Side-chain requirements of a minibinder against a UPF0173 hydrolase

The site on the UPF0173 metal-dependent hydrolase CPT85_09390, from the Terrabacteria group, posed a problem of mixed chemistry. Charged side chains and loop backbone lay among prolines and other nonpolar residues, and a binder covering such a surface has to compensate for the water it strips from each polar group.

Target sequence: MNSTKIKYIGHSAFYFETGSHGILVDPFISNNPVAKFNYKEEIITDIFLTHAHADHMGDAIPISRATKAPITAIFELANYCMAKGALVEGVNFGGKLSYPWGFARFLPAFHSSSTPDGQYAGMPASIMFEINGTKIYHAGDTCLNSEMKTAGEVYKPDIAFLPVGSFYTMDKNEAALAAKWLGVKKVIPMHYNTFDAIKTDIQEFKNMIEKEGIECIILKPGESLEL

Starting minibinder, 87 residues: SGEEEARIRALREYIRQLRELAREAKNEELKEALRELARQLEKNIHYKFRLAVPFVRAFIRDLREGEFEGVEDAIRAARNSAHRHSP

All structures and outcomes here were computed, so stronger and weaker describe predictions rather than measured affinities.

The starting binder met the target mainly through a loop around R50 and its third and fourth helices. Each mutation was made in the binder, on the best design so far, and judged against that design.

F55D made the modelled interaction much weaker. F55, on helix 3, had rested against target K68, P70 and L87, and with aspartate the binder could not be placed reliably. A short carboxylate was probably a poor cover for these largely nonpolar surfaces, even with a lysine nearby.

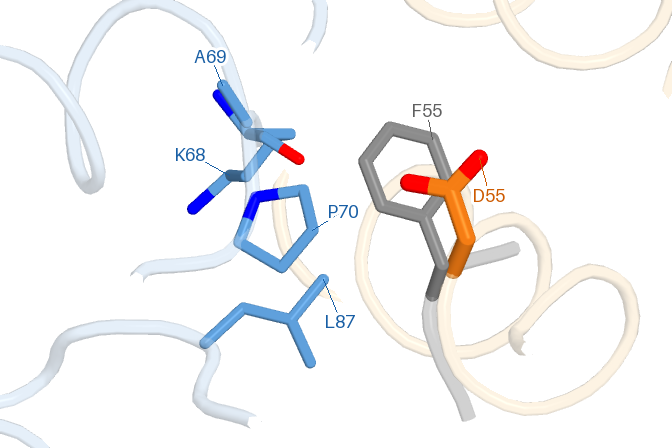
F55D beside target K68, P70 and L87, with the old side chain gray, the new one orange and target residues blue. Dashes in these pictures mark polar contacts in a single prediction; a bond that most other predictions lack is treated as absent in the text.

With H83R, on helix 4, the modelled interaction weakened. Arginine still lay against target S20 and I43 and kept a main-chain hydrogen bond to S20. It lost the main-chain bond to target H21 and histidine's bond to the S20 backbone, suggesting that the compact ring fitted better.

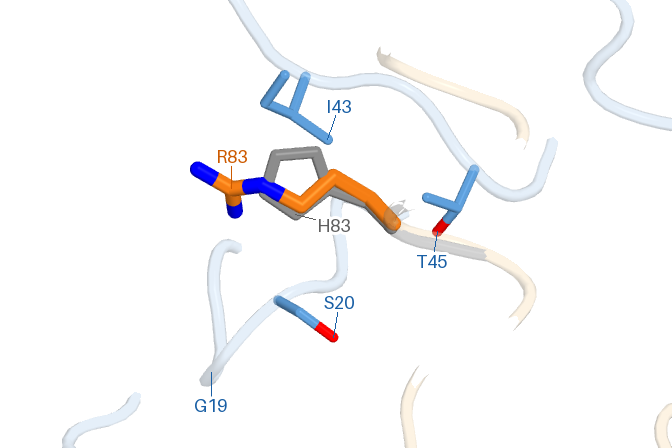
H83R with target S20, I43 and T45.

F68Y+H83G weakened the modelled interaction greatly. Binder loop residue F68 had touched target K68, and H83 had bonded to the target around S20, but the variant had no dependable placement. Glycine removes the side chain and can loosen a helix, although its effect could not be separated from the tyrosine's.

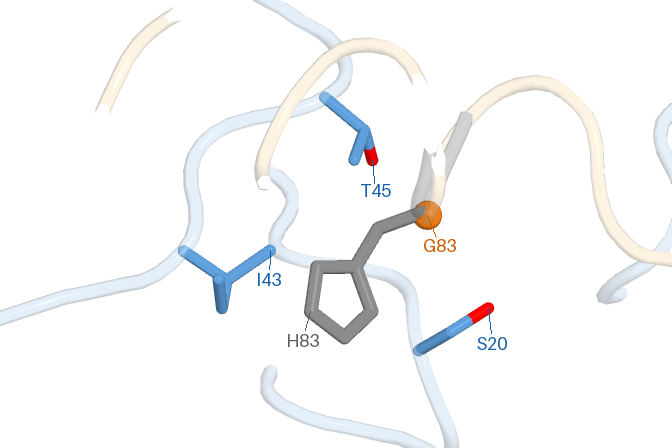
H83G with target S20, I43 and T45.

R76K gave a weaker modelled interaction. From helix 4, lysine still leaned on target K40, but it hydrogen-bonded to the backbone of target E42, whereas arginine had reached that of K40. Since the charge was unchanged, reach or shape presumably mattered.

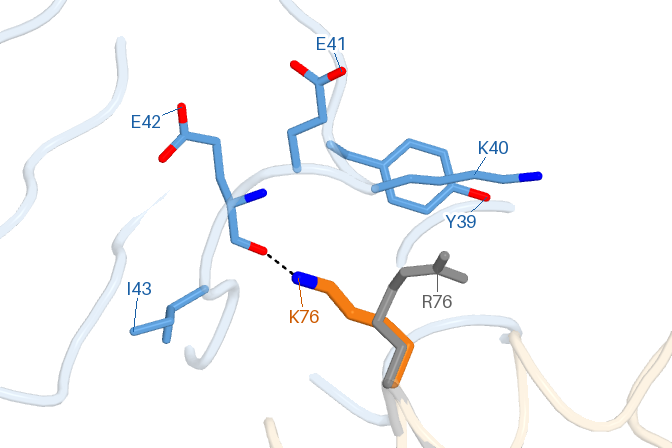
R76K near target K40 and E42.

The modelled interaction was far weaker with R84L. This helix 4 arginine had lain against target T45 and P70 and hydrogen-bonded to the T45 backbone. A leucine side chain cannot make that bond, which may be why no convincing complex emerged.

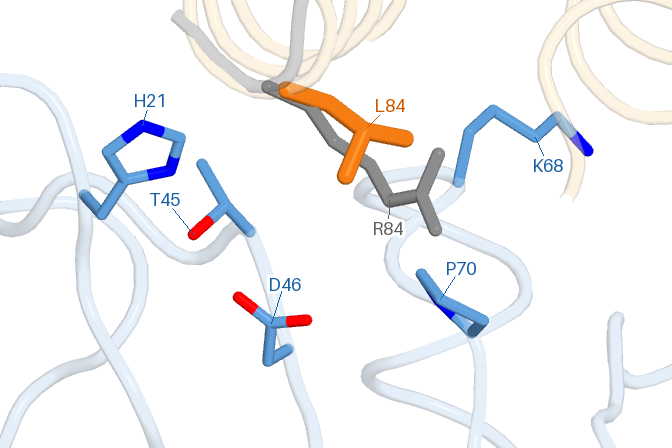
R84L with target T45, D46 and P70.

Y47I strengthened the modelled interaction and replaced the starting design as the best so far. The loop tyrosine had touched target P100, while isoleucine made no consistent contact. Elsewhere, binder A77 settled against target T67 and K68, R76 lost its bond to the target K40 backbone, and H83 lost its main-chain bond to target S20. The binder may have shifted, but these contacts did not clearly explain the gain.

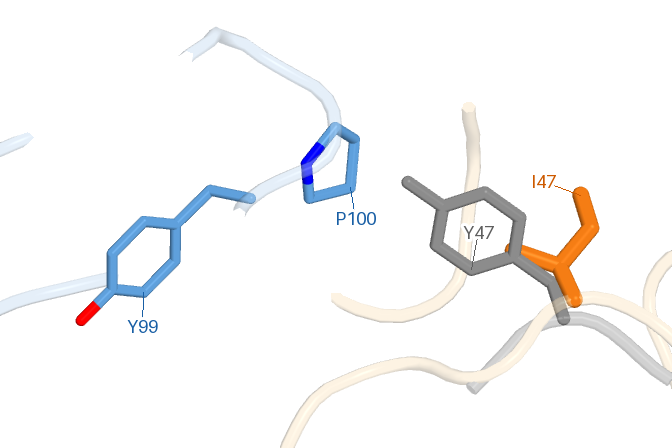
Y47I beside target Y99 and P100.

With F55I+P87V, the modelled interaction grew stronger, and both mutations were carried forward. F55 had by then been touching target P70, L87 and V88, of which isoleucine kept only P70. The binder's terminal residue 87 merely grazed the target before and after. Binder L51, A58 and F59 gained contact with target P70, L87 and K68, respectively, while A77 left K68. A smaller residue at 55 may have let its neighbours approach, but neither mutation was tested alone.

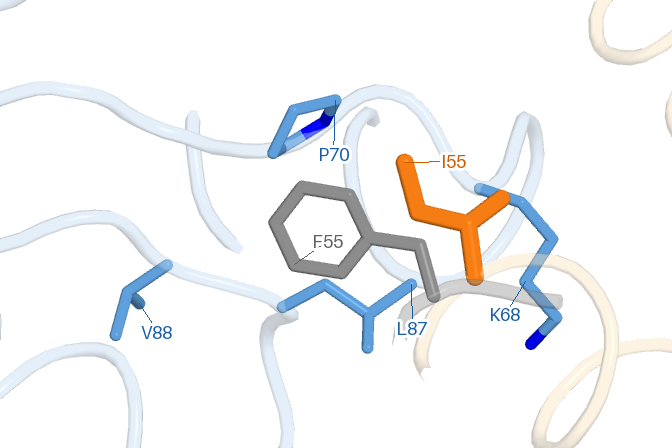
F55I with target P70, L87 and V88.

D62A left the modelled interaction much weaker. The helix 3 aspartate had lain against target K68 and formed a salt bridge with it, and the alanine variant's position was uncertain. With binder F59 and F68 also against that lysine, a countercharge was probably needed to offset its partial burial.

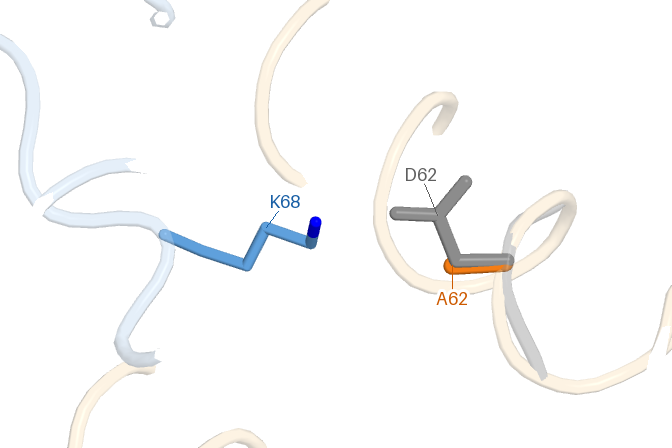
D62A overlaid on the earlier design's pose, beside target K68.

L51I+R84S sharply weakened the modelled interaction. Binder loop residue L51 had touched target P70, and R84 had by then added a salt bridge with target D46 to its T45 and P70 contacts. No trustworthy arrangement remained. Loss of the arginine was a plausible cause, given R84L, but the altered branching at 51 may also have contributed.

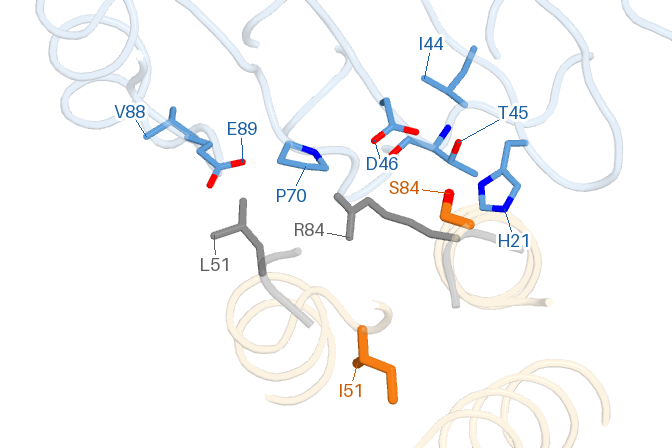
L51I+R84S overlaid on the earlier design's pose, with target T45, D46, P70 and E89.

For S81Y, on helix 4, the modelled interaction came out far weaker. Serine had only brushed target T67 and K68. Tyrosine found no lasting contact, and binder R76 lost its hydrogen bond to the target K40 backbone, which had reappeared in the best design so far. The ring may have been too large to let the helix sit as before.

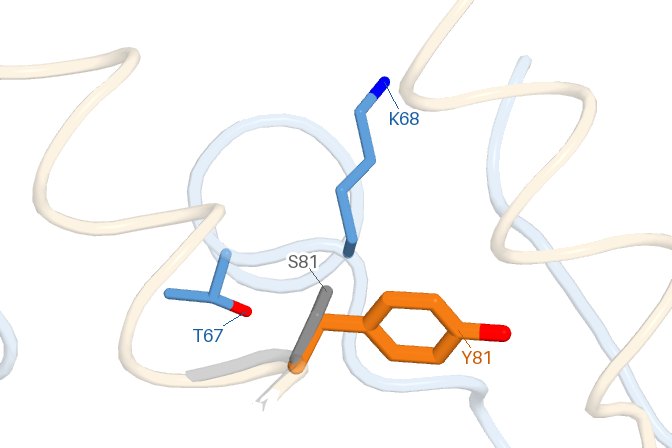
S81Y beside target T67 and K68.

R50K produced a much weaker modelled interaction. The loop arginine had paired with target E89 while lying against L97 and Y99, and with lysine the binder had no reliable placement. Positive charge alone seemed insufficient, perhaps because the flat guanidinium group suits both ion pairing and packing.

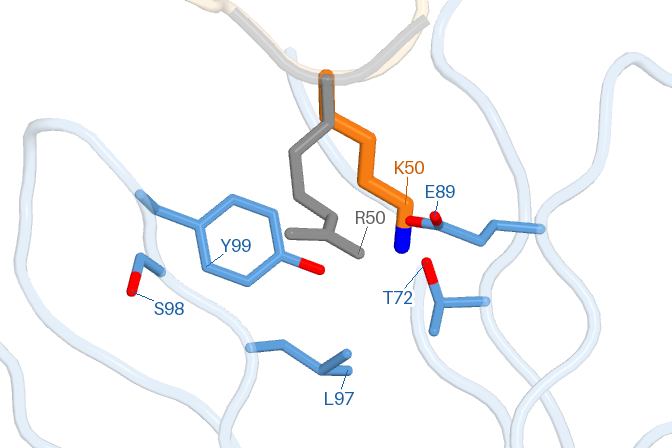
R50K overlaid on the earlier design's pose, with target E89, L97 and Y99.

The modelled interaction weakened greatly with I47G+L51N. Position 47 had no persistent contact either way, while N51 gave up leucine's contact with target P70 and only skimmed V88 and E89. Binder R50 came against target E89 and left L97. Lost nonpolar contact, a more flexible loop or both could have been responsible.

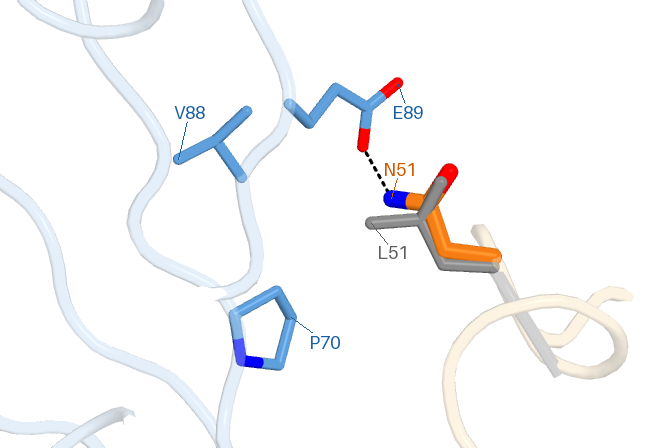
L51N with target P70, V88 and E89.

N80H+H83Q made the modelled interaction far weaker. These helix 4 residues had hydrogen-bonded to the target backbone at I44 and S20, respectively, and the variant yielded no well-defined complex. Both replacements can form hydrogen bonds, so geometry was a likely difficulty, though the share of each was unclear.

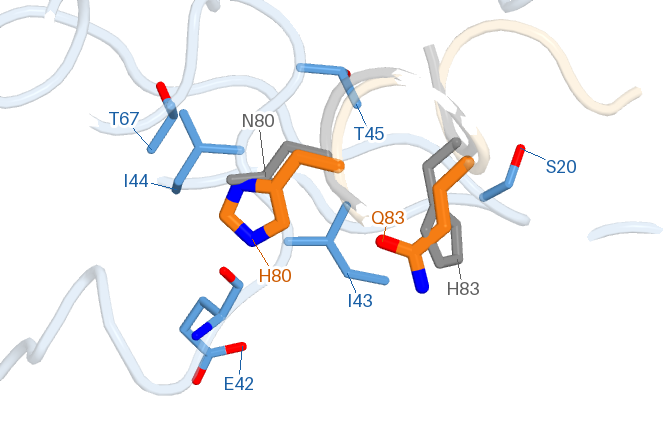
N80H+H83Q with target S20, I43 and I44.

With F59R, on helix 3, the modelled interaction became much weaker. Phenylalanine had rested on target K68, whereas the arginine variant could not be positioned with confidence. An aromatic ring suits lysine's hydrocarbon stem, and another positive charge there was probably repulsive.

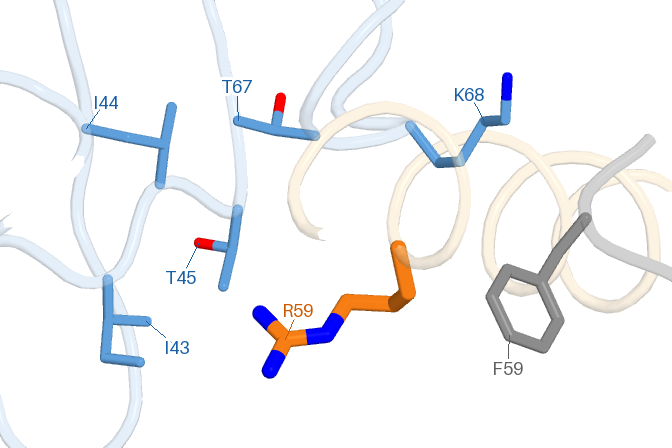
F59R overlaid on the earlier design's pose, near target T45, T67 and K68.

N80M caused a large weakening of the modelled interaction. Methionine touched target I43, I44 and T67 but lacked asparagine's hydrogen bond to the I44 backbone. The added nonpolar contact apparently could not replace a well-placed polar partner.

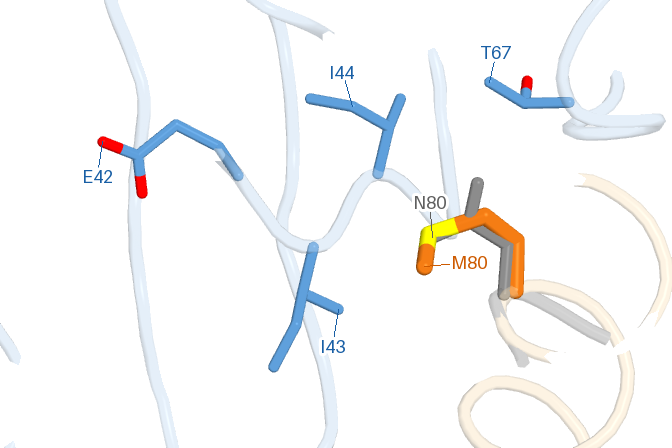
N80M with target I43, I44 and T67.

S81V gave a stronger modelled interaction and was retained. Where serine had only brushed target T67 and K68, valine nestled against K68. Binder R76 lost its bond to the target K40 backbone and sat near that residue's like charge, yet the balance was favorable. Taken with S81Y, this suggested room for a small nonpolar group but not a large ring.

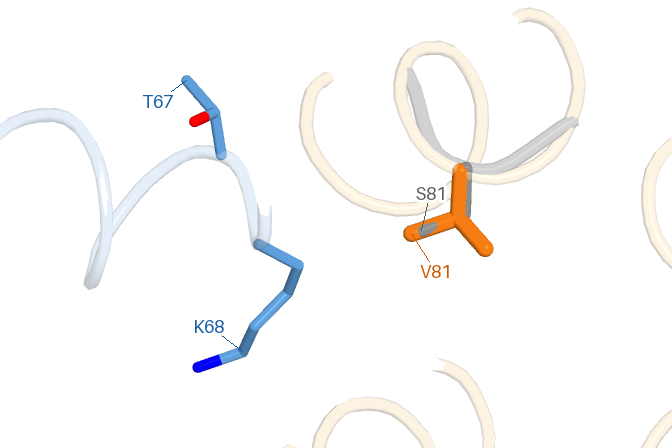
S81V beside target T67 and K68.

I55E weakened the modelled interaction greatly. Isoleucine had covered target P70, and glutamate lay against target L87 instead. As with F55D, the likely cost was putting an acid into a nonpolar patch.

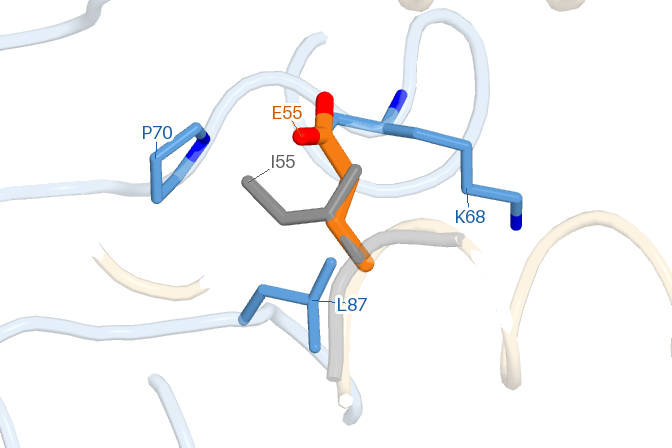
I55E with target K68, P70 and L87.

The best design overall carried Y47I+F55I+S81V+P87V. Its interface was predicted with confidence, and its modelled interaction was much stronger than that of the starting design.

Final sequence: SGEEEARIRALREYIRQLRELAREAKNEELKEALRELARQLEKNIHIKFRLAVPIVRAFIRDLREGEFEGVEDAIRAARNVAHRHSV

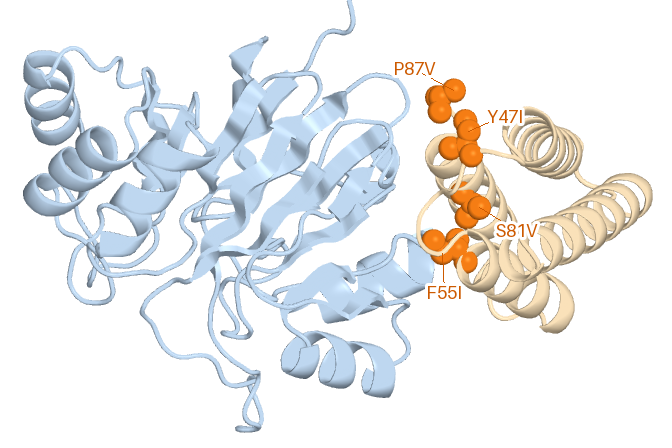
The final complex, with the target pale blue, the binder pale orange and side chains differing from the start as orange spheres.

For this target, the predictions favored nonpolar contact combined with closely matched polar partners. Target K68 was best served by an acid at binder position 62, phenylalanines at 59 and 68, and a small nonpolar residue at 81. Binder L51 and I55 covered target P70, with A58 against target L87 and F49 against target P100. Arginine was preferred at 50, facing target E89, and at 84, facing target T45 and D46. Binder N80 and H83 supplied compact hydrogen-bonding partners for the target backbone. Arginine also did better than lysine at 76, and isoleucine better than tyrosine at 47, for less evident reasons.

The predictions disfavored acids at 55, positive charge at 59, a bulky ring at 81 and loss of the acid at 62. They also argued against trading the hydrogen bonds at 80 or 84 for hydrocarbon, and against treating lysine as interchangeable with arginine.